# A nanobody against a BLUF domain-containing protein

The target, from Comamonadaceae: MSSPALECFFYHSVLADGQDAGCVSDIIRTARRFNAEHDITGVLVFDGEHFCQYLEGPAGPLGQLIGRLMMDPRHQGFMPLIHQPLQSPRRYAGWSMAFALLDDSAVLAPLLERDADTALGYLEEIQCKLDMA

The starting nanobody: DVQLVESGGGLVQPGGSLRLSCAASESIASATFNAWYRQGPGEQRELVAVIFSGGAINYADSVKGRFTISRDNAKNMVYLLMSNLRPEDTAVYYCNRDSVRPWGQGTQVTVSS

Predicted structure:
Amino acid sequence: MSSPALECFFYHSVLADGQDAGCVSDIIRTARRFNAEHDITGVLVFDGEHFCQYLEGPAGPLGQLIGRLMMDPRHQGFMPLIHQPLQSPRRYAGWSMAFALLDDSAVLAPLLERDADTALGYLEEIQCKLDMA
Amino acid sequence: DVQLVESGGGLVQPGGSLRLSCAASESIASATFNAWYRQGPGEQRELVAVIFSGGAINYADSVKGRFTISRDNAKNMVYLLMSNLRPEDTAVYYCNRDSVRPWGQGTQVTVSS
């Protein structure tokens, strides 16, 4: 039996009007449970206003997760940047959902202006500054 | 900047079908993705469907199984085939690619009995 085909997905969004940052803990808990069950790994970054998330995993469950993310009322301005076959080993192996909270919104703001070709590279550049848990 | 022109909207009864078209002034193959959004009365614009250059497709759960996004790179056209339409699908529909700017005029879809 061959391994299932893996894909990756990357998007950014903004915390929805009327939501407070407290919803993030529920998002993480639910994401970690679903992702662990379905062999999805990734990172969620939040700066108090902006989200970005990189996910990698099998096409079926990843597609289910993406459809839910597109409808999730806790964020808005959903901007998908990357959805493609995973071309290299997982970037976040062992992390059902790594989480980084930033205290400086200037760190994510450039991501909102980048195209898909440069957005993942930017995430990699700032990753060394992230306190992931 | 790329010019995107939406068309194909109209008034349909619940259960009906429409095909929306998005004509692009530049090659759609050069875009990382092409997408359809919609904005209902008093609502935020929401992403409904996206097709990536490599062929990956995503749908919002609310339209999955009813809407189909497709593209014709040779004609620089992106399409949204909508079937089994419901009143909650009533909205102005917009196409976009890679960038969030600028939005076109959109095309109105009204689902009413």

The site spans a target strand (F78 to H83) and helix (I66 to M71). The nanobody meets it mainly through CDR2 and nearby framework residues. Numbering is sequential along each chain and follows no antibody scheme. All structures and outcomes here come from a computational model of the interface, and none is measured.

## Design 1: A56→N + N58→D

Binder A56 rests against target H83, while binder N58 hydrogen-bonds to that histidine and contacts target I66. What do an amide and an acid do here?

Prediction: The pair is neutral and is not kept. D58 preserves the old contacts, while binder N56 and Y37 add hydrogen bonds to the target backbone at H83 and F78, respectively. Extra bonds need not improve a design.

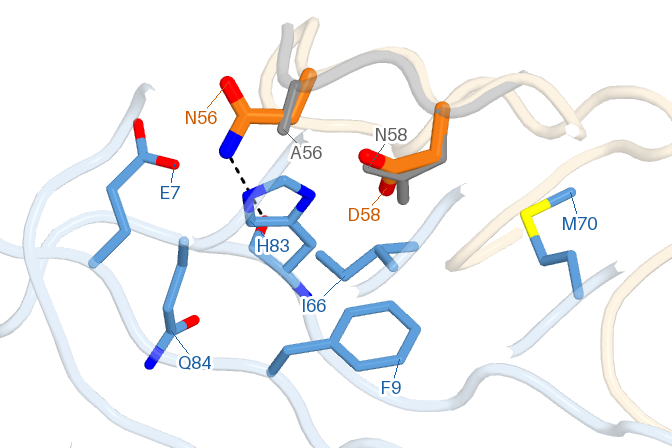
A56→N + N58→D near target I66 and H83, with old side chains gray, new ones orange and target residues blue. The close-ups each come from a single predicted structure, whose polar contacts are dashed; the discussion ignores those that don't recur across predictions.

## Design 2: Y59→K

Binder Y59 only grazes target G67 and M70. Can lysine replace it?

Prediction: Lysine is strongly deleterious, leaving no reliable placement on the target. Such light contacts do not explain the loss; the tyrosine may support the nanobody's own structure.

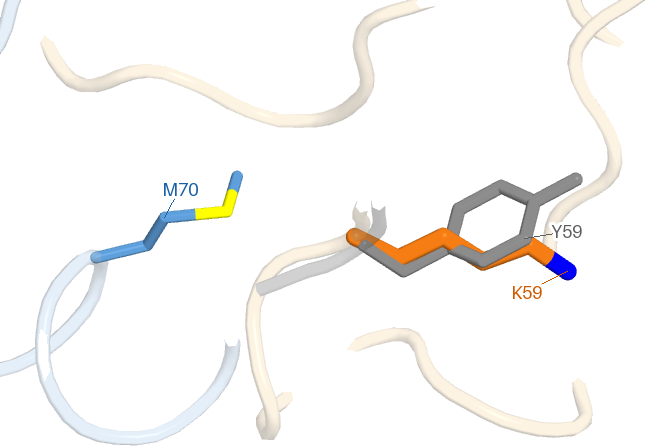
Y59→K near target M70, laid onto the earlier pose.

## Design 3: N58→D + V100→R

Binder N58 contacts target I66 and H83, and V100 in CDR3 brushes target M79. What happens when both become charged?

Prediction: The design comes out ahead and becomes the running best. D58 keeps the same contacts, and R100 finds no steady partner. Binder S99 gains target M79, while binder V50 loses target P80. These shifts offer no clear explanation, and neither substitution can be credited alone.

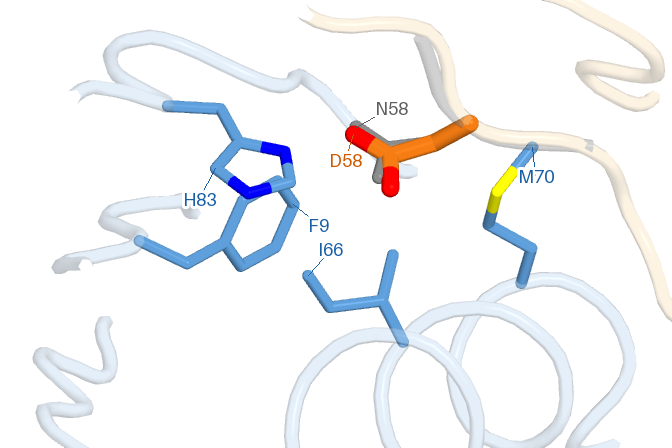
N58→D beside target I66 and H83.

## Design 4: T32→S + G54→S

In CDR1, T32 lies against target A116; in CDR2, G54 has no lasting target contact. How does serine fare at both?

Prediction: The pair is beneficial and is carried forward. S32 loosens its contact, S54 hydrogen-bonds to the backbone of target H83 and meets Q84, and binder F52 reaches target F9. A small hydroxyl plausibly suits the strand's exposed backbone, though its effect is not isolated.

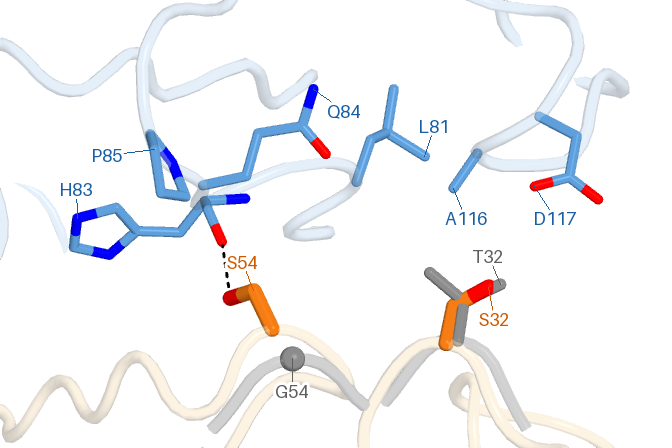
T32→S + G54→S with target H83, Q84 and A116.

## Design 5: S54→R + A56→D

Binder S54 and A56 both sit against target H83, with S54 also touching target Q84. Do charged side chains suit this spot?

Prediction: The design falls far behind, with no dependable binding geometry. Arginine may crowd the strand, or aspartate may be costly to shield from water.

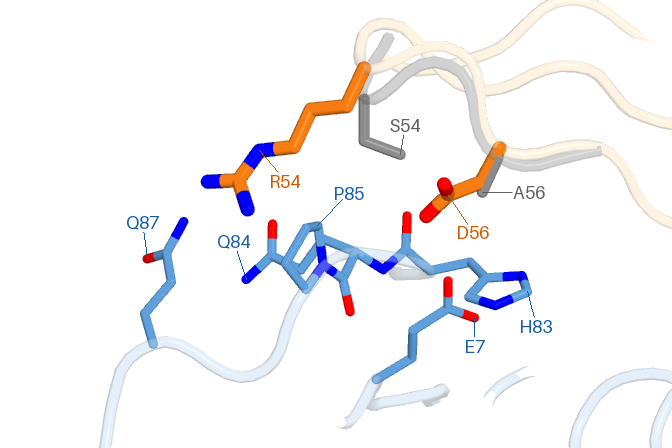
S54→R + A56→D near target H83 and Q84, overlaid on the earlier pose.

## Design 6: Y59→R + D98→V

Binder Y59 skims target G67 and M70, and D98 in CDR3 skims target M79. What follows from arginine and valine?

Prediction: Together they are severely damaging, and the complex becomes uncertain. This echoes Y59→K, although losing D98 may also matter.

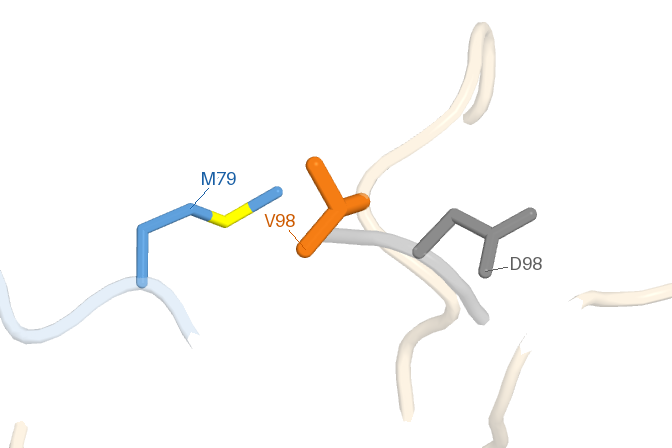
D98→V near target M79, laid onto the earlier pose.

## Design 7: F52→N + S99→E

Binder F52 lies against target F9, P80, I82 and H83, and binder S99 against target M79. Can more polar residues serve?

Prediction: Binding is expected to be far worse, and no trustworthy arrangement emerges. Asparagine probably cannot cover the ring's largely nonpolar patch, and glutamate may fit poorly beside methionine.

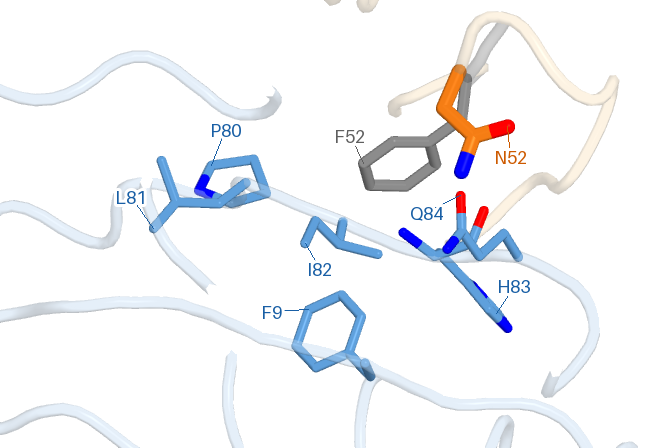
F52→N among target F9, P80, I82 and H83, overlaid on the earlier pose.

## Design 8: Y59→I + D98→N

Binder Y59 lightly touches the target helix, and binder D98 lightly touches target M79. How do uncharged replacements fare?

Prediction: They are highly unfavorable, leaving the nanobody's position unresolved. Hydrophobicity alone may not replace tyrosine, but D98→N clouds that inference.

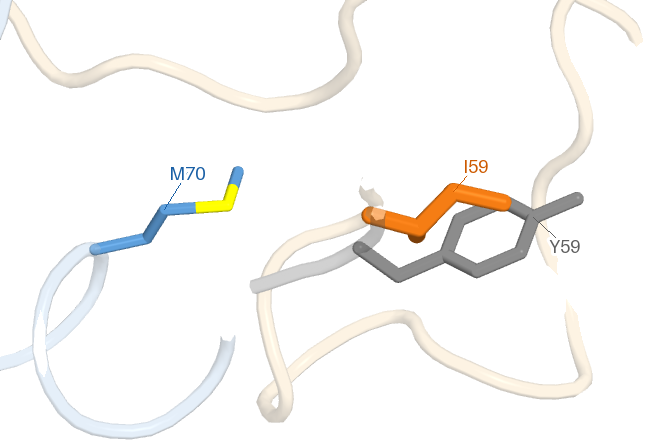
Y59→I beside target M70.

## Design 9: F52→Y

The ring of binder F52 contacts target F9, P80, I82 and H83. What does adding a hydroxyl do?

Prediction: The substitution is strongly deleterious. Y52 retains target P80, I82 and H83 but loses F9. The hydroxyl may lack room or a hydrogen-bond partner in this patch.

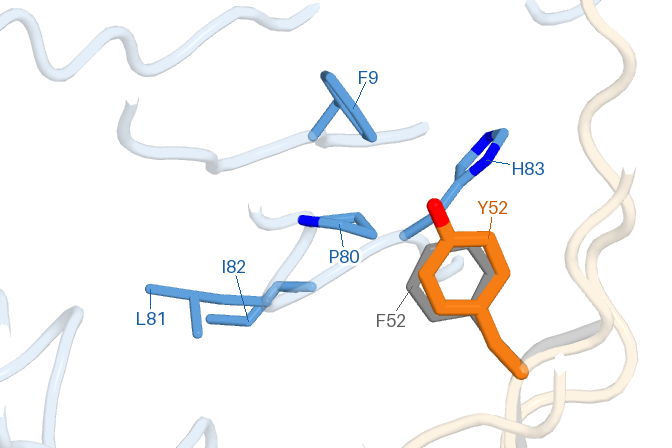
F52→Y among target F9, P80, I82 and H83.

## Design 10: S99→L

Binder S99 rests against target M79. Does leucine suit this nonpolar neighbor?

Prediction: Leucine comes out far behind, without a credible docked structure. Its bulk may outweigh any chemical match with methionine.

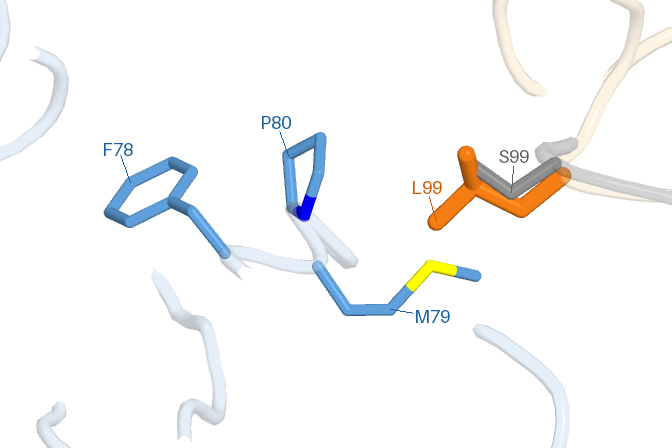
S99→L near target F78, M79 and P80, laid onto the earlier pose.

## Design 11: F52→H + D58→Y

Binder F52 covers the patch around target P80, while binder D58 touches target I66 and hydrogen-bonds to H83. What do histidine and tyrosine bring?

Prediction: The pair is severely damaging, and no placement is convincing. A more polar ring at 52 or crowding at 58 could be responsible.

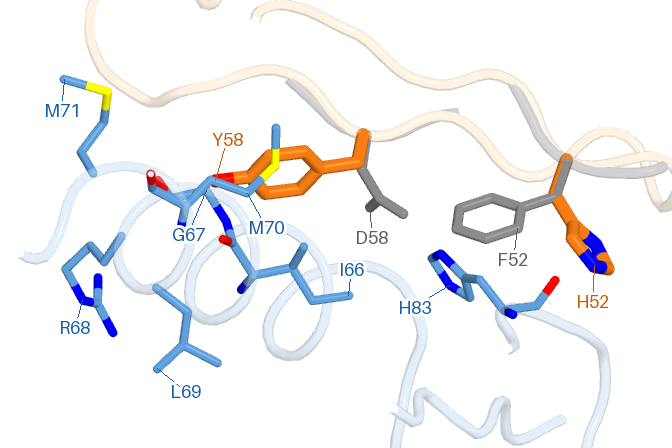
F52→H + D58→Y near target I66, M70 and H83, overlaid on the earlier pose.

## Design 12: S54→N + D58→N

Binder S54 and D58 both hydrogen-bond to target H83. Can asparagine fill both roles?

Prediction: The design is computed to bind far worse, with no reliable complex. Because N58 is accommodated in the starting design, suspicion falls on the larger residue at 54, without proof.

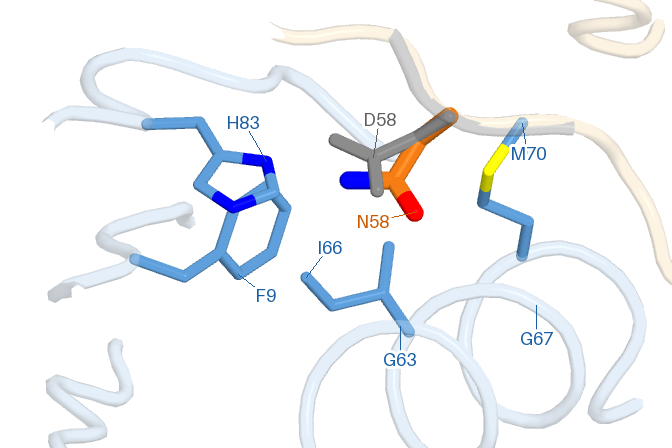
D58→N near target I66 and H83, laid onto the earlier pose.

## Design 13: S54→D

Binder S54 meets the backbone of target H83 and leans on Q84. What does aspartate do on its own?

Prediction: It is highly unfavorable, and its contacts cannot be assigned with confidence. Alongside the arginine and asparagine designs, this suggests limited room at 54; charge may add a penalty.

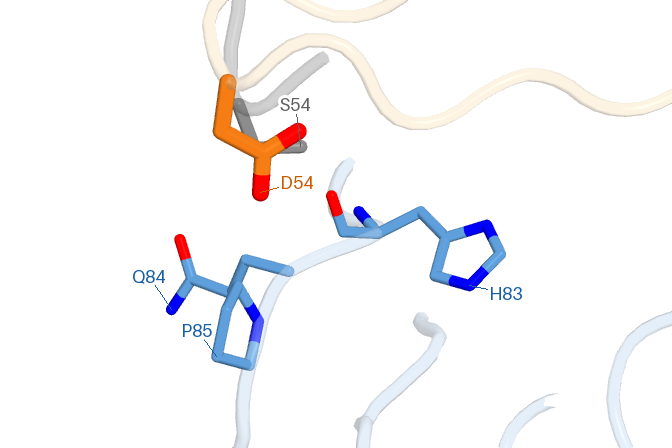
S54→D near target H83, Q84 and P85, overlaid on the earlier pose.

## Design 14: S99→G

Binder S99 contacts target M79. What happens when its side chain is removed?

Prediction: Glycine is advantageous and joins the running best. G99 only brushes M79, but binder Y37 hydrogen-bonds to the backbone of target F78, binder V50 regains target P80, and binder F52 meets target L81. Less bulk or a freer backbone may let the nanobody settle against the strand, consistent with the losses in the leucine and glutamate designs.

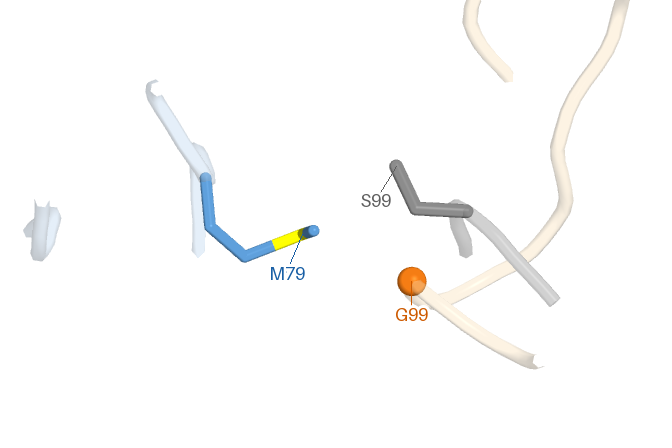
S99→G beside target M79.

## Design 15: V50→P

In CDR2, V50 sits against target P80. How does proline compare?

Prediction: Proline is neutral, so the running best keeps valine. P50 grazes target M70 instead, and binder A60 gains target M71. The binder's Y37 hydrogen bond and its F52 contact with target L81 disappear, suggesting that they are dispensable or compensated.

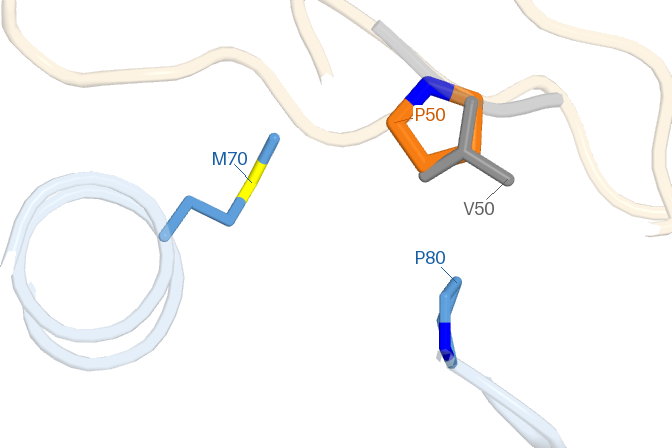
V50→P with target M70 and P80.

## The overall best: T32→S + G54→S + N58→D + S99→G + V100→R

Design 14 comes out far ahead of the start in the prediction, with a confidently modelled interface.

Its sequence: DVQLVESGGGLVQPGGSLRLSCAASESIASASFNAWYRQGPGEQRELVAVIFSSGAIDYADSVKGRFTISRDNAKNMVYLLMSNLRPEDTAVYYCNRDGRRPWGQGTQVTVSS

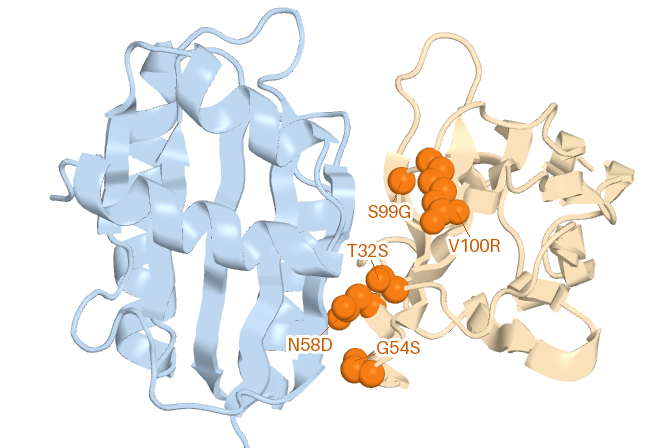
The final complex, with the target pale blue, the binder pale orange and side chains that differ from the start as orange spheres.

## What this target wants from a binder

The predictions favor nonpolar cover for the target strand around P80, supplied by binder F33, L47, V50 and F52. Phenylalanine is preferred at 52, where even tyrosine is damaging, whereas 50 tolerates proline. Binder A60, D61 and S62 lie along the target helix, with a backbone hydrogen bond from D61 to target G67.

Around target H83, the favored binder has compact side chains: serine at 54, alanine at 56 and aspartate at 58. Beside target M79, glycine is favored at binder position 99.

The predictions argue against larger or charged residues at binder positions 54 and 99, polar replacements for F52, and replacing Y59, however slight its contacts appear. Keeping binder D98 is also prudent, though it is never changed alone.